# Fitting a nanobody to a HicB-like antitoxin

How does a binder cover a greasy surface without burying the nearby charges unpaired? That was the problem posed by our target, a HicB-like antitoxin domain-containing protein, where proline and valines lay beside a tyrosine and charged side chains.

The target: MRKVIQFSIYKGDLYYVAEGINIPVVTQGKTLDELINNLKEALQLFLEDEDLSKYDIQTNPAIIANIELNNLIYA

The starting nanobody: EVQLVESGGGLVQPGGSLTLSCAASGSTSGIGIMAWYRQAPGKKRELVAGIFSRGNTIYADSVKGRFTISRDNAKNSVYLQMNSLRAEDTAVYYCAVTLIGREWTQHWGQGTLVTVSS

Folding the sequences together gives this model.
């Protein structure tokens, strides 16, 4: 079974970052809204040039983003 | 501007090993992905392996178990260890970096030829 496009989203030092899990795409934004817009643009460019089957990804794939809650205080 | 310097290509027998190296210099803050692509004659360029700044890796199915990508963030360098090489691995191998930014952009090296032949 082929997979969907997956991203990991986390807050870096100054920006939110989206890293691909199964594709070589990365982008950032100052806000989550900006990040999502930049991610859409990066994905559009990637999809124009790439054959998704080489990444084991289905046609017309869903996109799943996993958000890391990296800055929780554990006490 | 990012400059990429590749090395390590050459002629090798089937079953042999090579290590490719690529060093990035210049405006290197914000490199999010370092990757190796390859292009065989008559074929489209394809991803071989990629590594993110936090260490996650992606491999083409055809090289899994044989190739290992690694990066040294302090040196802004990426390495591809290629073991158990096969004739179908013959290609020009390109180092590529993706800068973290608003737009999808990649910077590419000039390529290094790997020939696997008896």
């Amino acid at each position: 079974m082929r997979k969907v496009i997956q991203f990991s989203i986390y807050k870096g030092d100054l920006y939110y970052v989206a890293e691909g899990i199964n594709i070589p795409v990365v982008t950032q934004g100052k806000t989550l809204d900006e990040l999502i817009n930049n991610l859409k643009e990066a994905l559009q460019l990637f999809l124009e040039d790439e054959d998704l089957s080489k990444y084991d990804i289905q046609t017309n794939p869903a996109i799943i983003a996993n958000i890391e809650l990296n800055n929780l205080i554990y006490a | 501007e990012v400059q990429l310097v590749e090395s390590g290509g050459g002629l090798v027998q089937p079953g042999g090993s090579l290590t490719l190296s690529c060093a990035a210099s210049g405006s290197t803050s914000g490199i999010g992905i370092m990757a190796w692509y390859r292009q065989a004659p008559g074929k489209k360029r394809e991803l071989v392996a990629g590594i993110f700044s936090r260490g996650n890796t992606i491999y083409a199915d055809s090289v899994k178990g044989r190739f290992t990508i690694s990066r040294d963030n302090a040196k802004n360098s990426v390495y591809l260890q290629m073991n158990s090489l096969r004739a179908e691995d013959t290609a020009v191998y390109y180092c590529a970096v993706t800068l973290i930014g608003r737009e999808w952009t990649q910077h590419w090296g000039q390529g290094t030829l790997v020939t696997v032949s008896s």

Every structure and binding effect described here was computed, not measured. Residues were numbered sequentially along each chain, not by an antibody scheme. Each candidate made one replacement in the parent, the best design so far, and was compared with it.

## G32R

We began in CDR1, where binder G32 only grazed target V26. Arginine was predicted to be neutral, so the parent stayed. R32 hydrogen-bonded to target Y10 and lay against V26, but lost CDR3 contacts and a close approach of binder D61 to target D56 may have offset those gains.

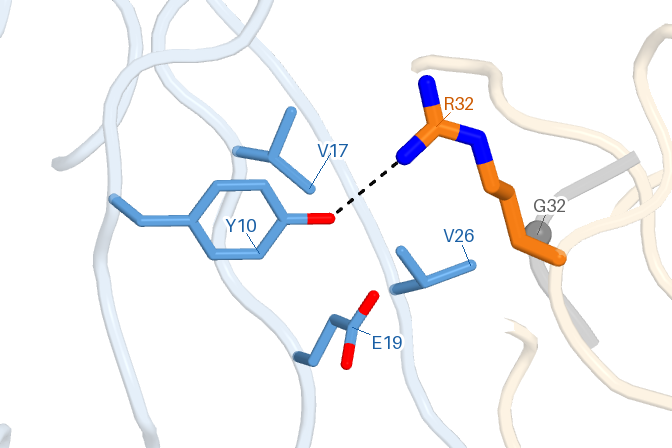
G32R with target Y10, E19 and V26, showing the old residue in gray, the new in orange and the target's in blue. Dashes in these pictures mark polar contacts in a single prediction; some don't hold up in repeat predictions, and the text doesn't count them.

## R54K

In CDR2, binder R54 rested on target Y10 and formed a salt bridge with E68. Lysine was predicted to weaken binding. No reliable pose emerged, but positive charge alone was apparently not enough.

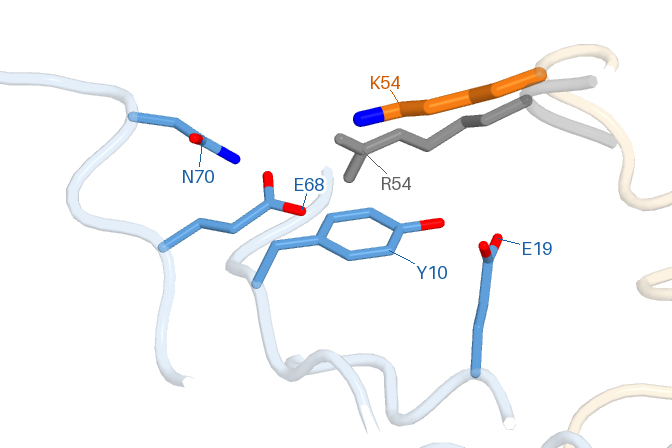
R54K laid onto the parent's pose, near target Y10 and E68.

## I33D

Binder I33, in CDR1, nestled against target P24, V25 and V26. Aspartate was computed to be unfavorable. Its placement was uncertain, though burying a carboxylate against these nonpolar residues would probably be costly.

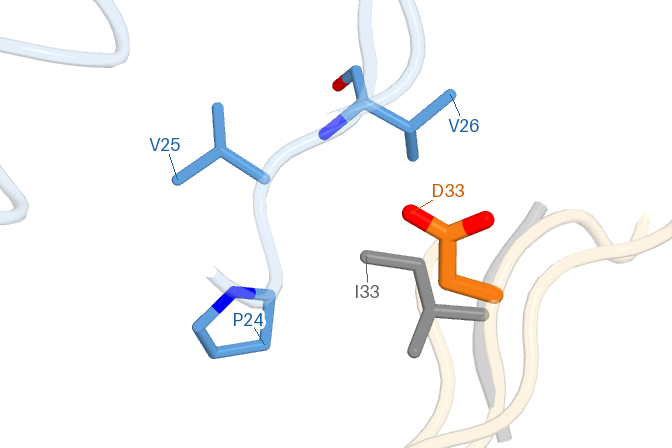
I33D overlaid on the parent's pose, beside target P24, V25 and V26.

## I58V

Binder I58, in CDR2, lay along the target loop at N22, I23 and P24. With valine, the candidate was less likely to bind, by the model. The pose was unresolved; a side chain one carbon smaller may have fitted the loop less snugly.

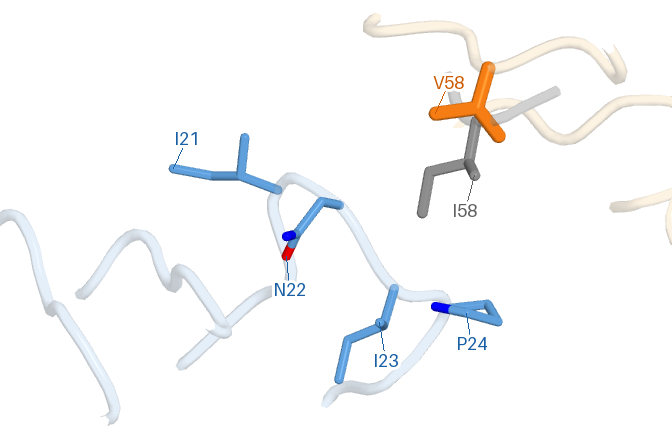
I58V beside target I21 through P24.

## I58F

Next, phenylalanine took the place of that isoleucine against the same loop. It was inferior by the score, with no dependable pose. Taken with valine, this suggested a space with little tolerance for changes in size or shape.

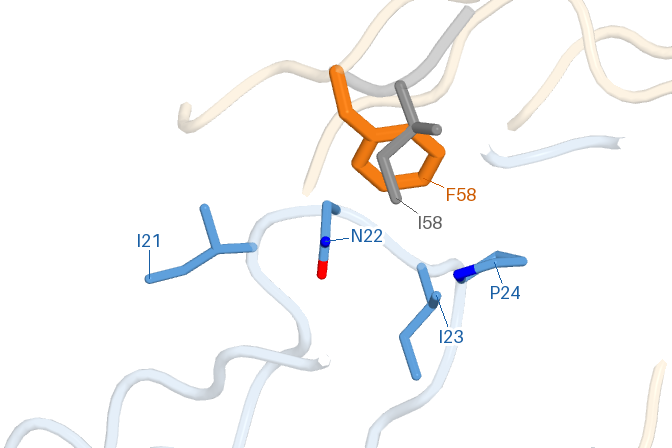
I58F with target I21, N22, I23 and P24.

## R54L

Leucine replaced binder R54, the partner of target Y10 and E68. The replacement was predicted to be deleterious. The model could not place the binder reliably, but losing the salt bridge was a plausible cause.

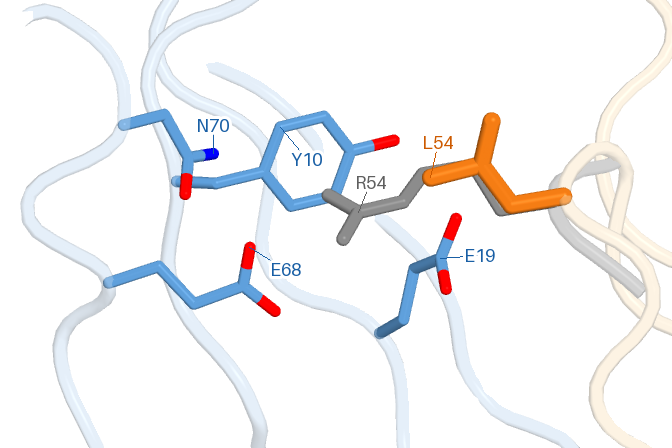
R54L set onto the parent's pose, with target Y10 and E68.

## R54Y

What about tyrosine for the same arginine, facing target Y10 and E68? This was computed to be unfavorable and left the pose uncertain. All three substitutes lacked arginine's flat guanidinium group, which perhaps let one residue serve both the ring and the carboxylate.

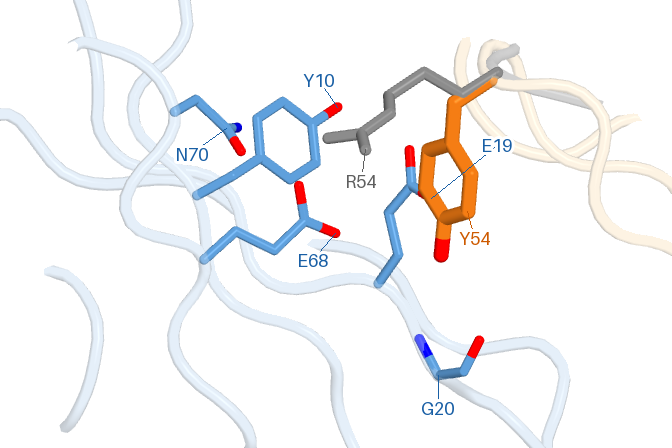
R54Y superimposed on the parent's pose, near target Y10, E19 and E68.

## R102L

Over in CDR3, binder R102 leaned on target N38. Leucine was predicted to weaken binding. There was no trustworthy pose, and that modest original contact did not explain the loss.

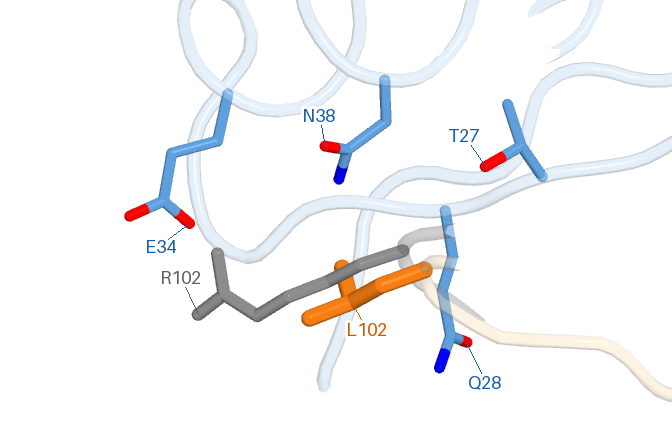
R102L among target T27, Q28, E34 and N38.

## F52N

Binder F52, in CDR2, pressed its ring against target E19 and G20. Asparagine was predicted to be beneficial, and this candidate became the parent.

N52 still touched E19, but the pose shifted. Binder S53 gained a hydrogen bond to target Y10, I33 reached target G20, and framework K44 formed a salt bridge with target D51. Meanwhile, binder I58 and I100 let go of target I23 and Q28, respectively. A smaller, polar neighbor probably suited the glutamate and allowed the nanobody to reseat.

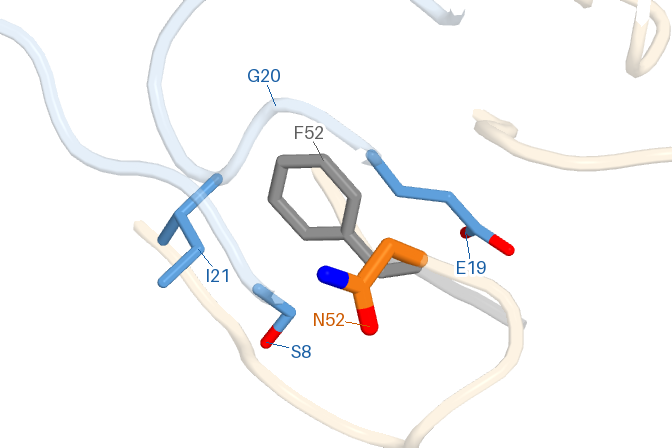
F52N near target E19 and G20, with the old binder laid onto the new pose.

## I100Q

In this parent, CDR3 residue I100 sat against target V17 and V26. Glutamine was computed to be highly unfavorable. No clear pose remained, and a polar amide was presumably a poor match for the valines.

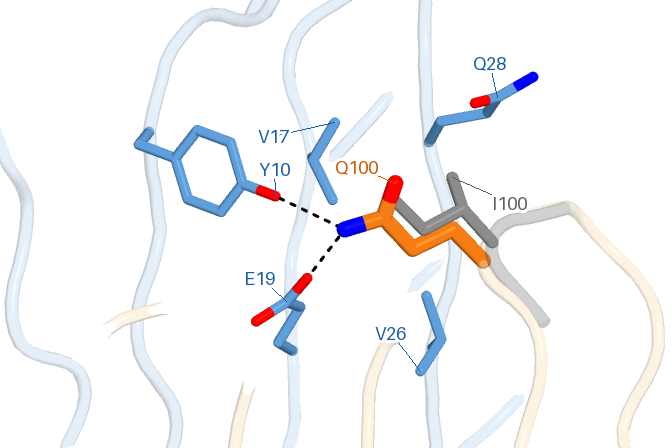
I100Q with target V17, V26 and Q28.

## G32E

Binder G32 now just brushed target E19. Glutamate made the candidate far less likely to bind, by the model. Although the geometry was unresolved, repulsion between neighboring carboxylates was the likely reason.

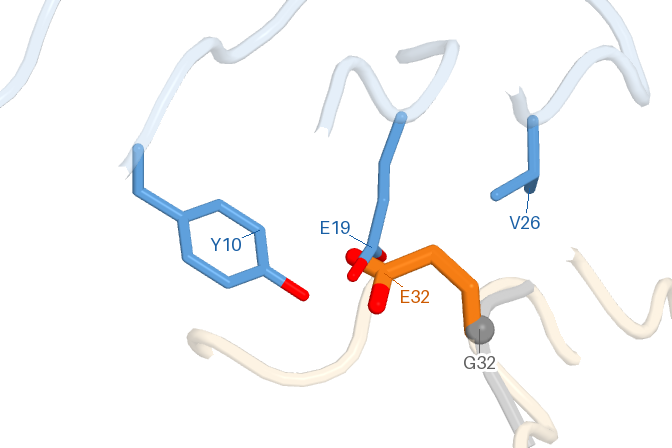
G32E placed on the parent's pose, beside target Y10, E19 and V26.

## S53K

Binder S53, in CDR2, hydrogen-bonded to target Y10 and E19, and also engaged E19 through its backbone. Lysine was predicted to weaken binding greatly. It gave no convincing pose. Despite a charge complementary to E19, its long chain probably could not reproduce serine's close-range hydrogen bonds.

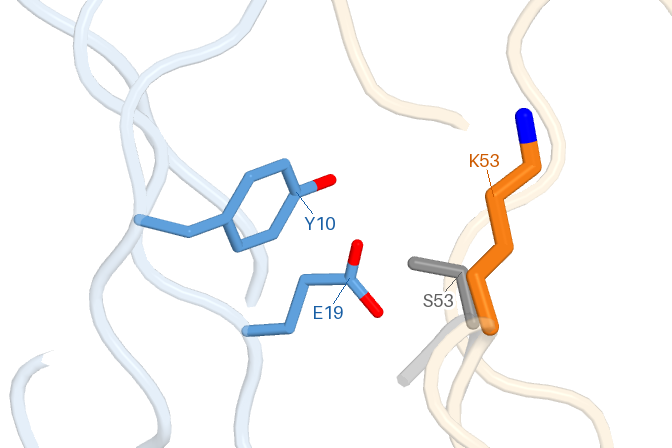
S53K laid over the parent's pose, with target Y10 and E19.

## W104P

Binder W104, in CDR3, spread across target V25 and the helix residues A42, L45 and F46. Proline was predicted to be neutral and was not carried forward. P104 touched target V26, while binder N52 gained a hydrogen bond to target S8 and I58 met target K3. These contacts may have compensated for the missing ring.

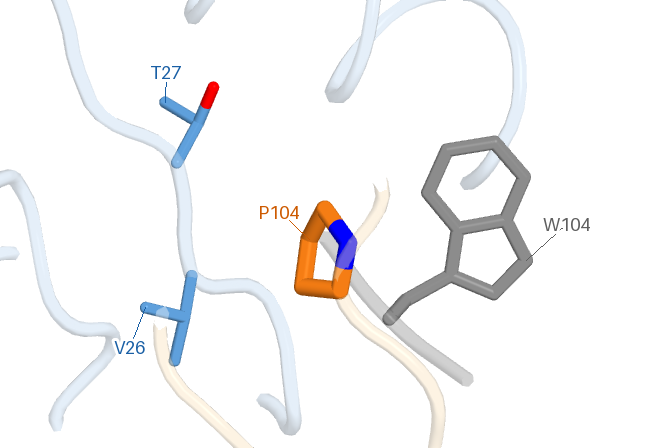
W104P near target V26 and T27, with the old binder overlaid on the new pose.

## I58L

Binder I58 now contacted target I21 and N22. Its isomer, leucine, was inferior by the score and could not be placed with confidence. Since size was unchanged, isoleucine's branching seemed to matter too.

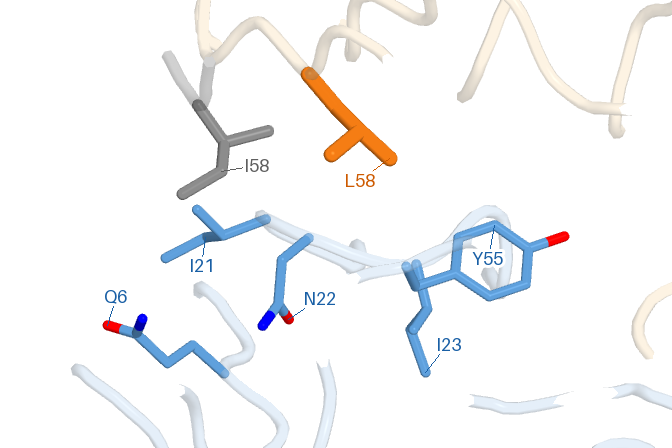
I58L alongside target I21, N22 and I23.

## I33E

In this parent, binder I33 fitted against target G20, P24 and V26. Glutamate was predicted to be strongly deleterious. No firm pose was available, but it probably sacrificed nonpolar packing, as aspartate would, while bringing negative charge near target E19.

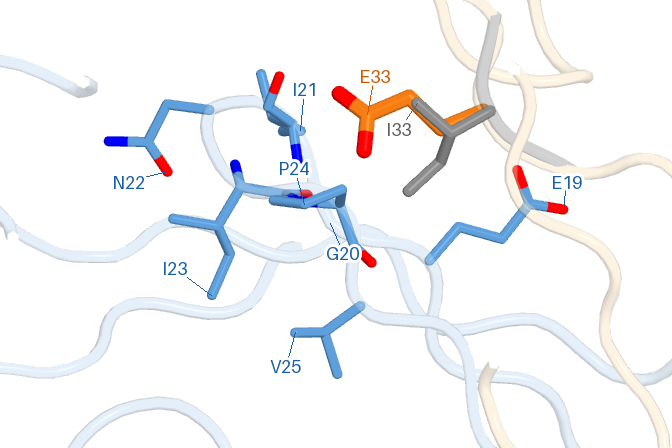
I33E superimposed on the parent's pose, along target E19 through V25.

## R102S

Binder R102 by now made only glancing contact with target V26. Serine was computed to be unfavorable. It made no consistent contact with the target, so the contacts left the preference for arginine unexplained.

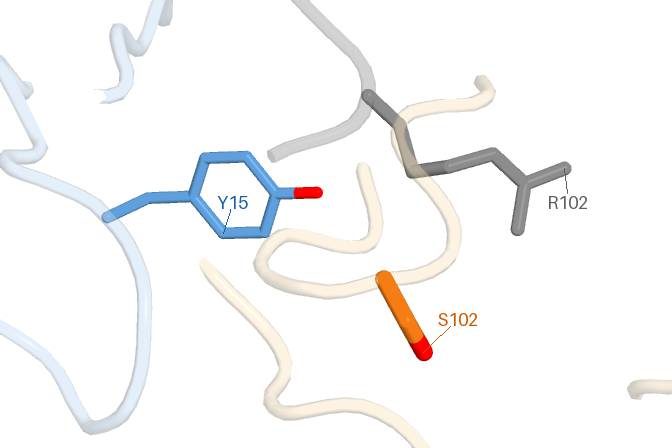
R102S with target Y15, the old binder set onto the new pose.

## G32R with N52

Arginine replaced binder G32, which lightly touched target E19 in the parent carrying N52. It was predicted to strengthen binding greatly, and the candidate became the parent.

R32 formed a salt bridge with target E19 and lay across both E19 and V26. Binder I58, T98 and I100 also gained contacts with target K3, P24 and Q28, respectively. Why had the same replacement been neutral before? The two parents differed only by F52N, which had probably made E19 accessible by removing the ring or shifting the pose.

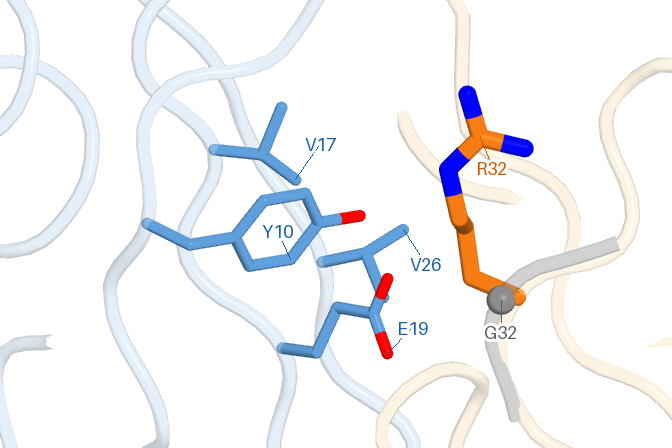
G32R among target Y10, V17, E19 and V26.

## I33R

Next door, binder I33 still covered target G20, P24 and V26. Arginine was inferior by the score, and the parent was retained. R33 hydrogen-bonded to the target backbone at G20, I21 and I23 and rested on I23 and P24, but binder R32 lost its salt bridge to E19. The new bonds apparently did not repay that loss and the altered packing.

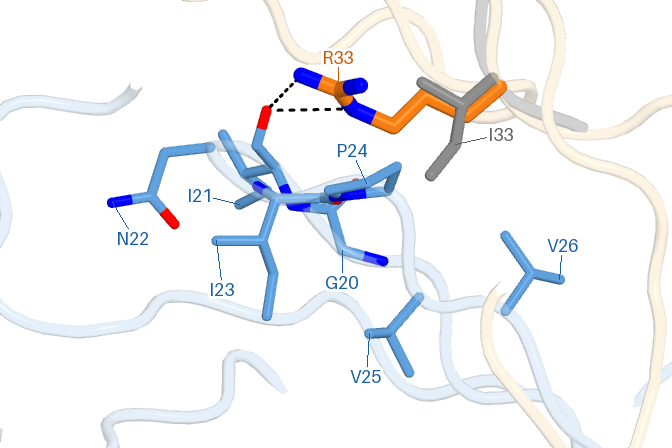
I33R beside target G20 through V26.

## The resulting design and what the target wanted

The best design carried F52N and G32R: EVQLVESGGGLVQPGGSLTLSCAASGSTSGIRIMAWYRQAPGKKRELVAGINSRGNTIYADSVKGRFTISRDNAKNSVYLQMNSLRAEDTAVYYCAVTLIGREWTQHWGQGTLVTVSS

It was far superior to the start by the score, and its interface was predicted with moderate confidence.

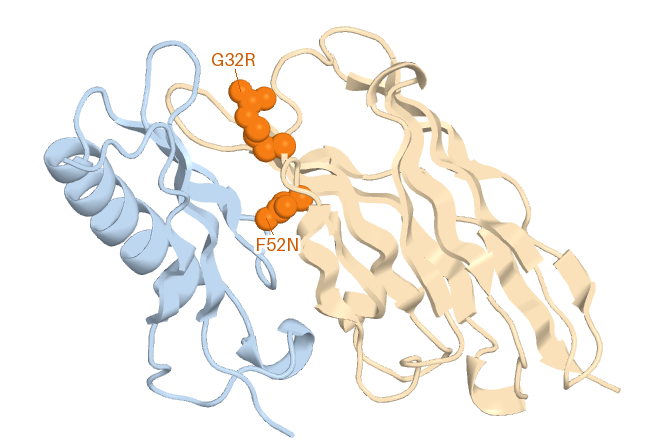
The whole final complex, with the target pale blue, the binder pale orange and the side chains from G32R and F52N as orange spheres.

The predictions favored a polar group of binder residues around target E19: arginine at 32 for the salt bridge, asparagine rather than phenylalanine at 52, and a small hydrogen-bonding serine at 53. Beside them, binder R54 joined target Y10 to E68 and outranked every substitute tried.

Along the target's stretch from G20 to V26, they favored nonpolar isoleucines at binder positions 33, 58 and 100, with exact shape seeming to count at 58. Binder R102 was preferred for unclear reasons, whereas W104 could give way to proline. Framework contacts, including binder K44 with target D51 and L47 with target Y55, extended the interface but went untested.

What the predictions disfavored was acid at binder 32, either charge at 33, a long lysine at 53 and a polar amide at 100. Added positive charge was predicted to help only where it could pair with E19 without displacing the contacts around it.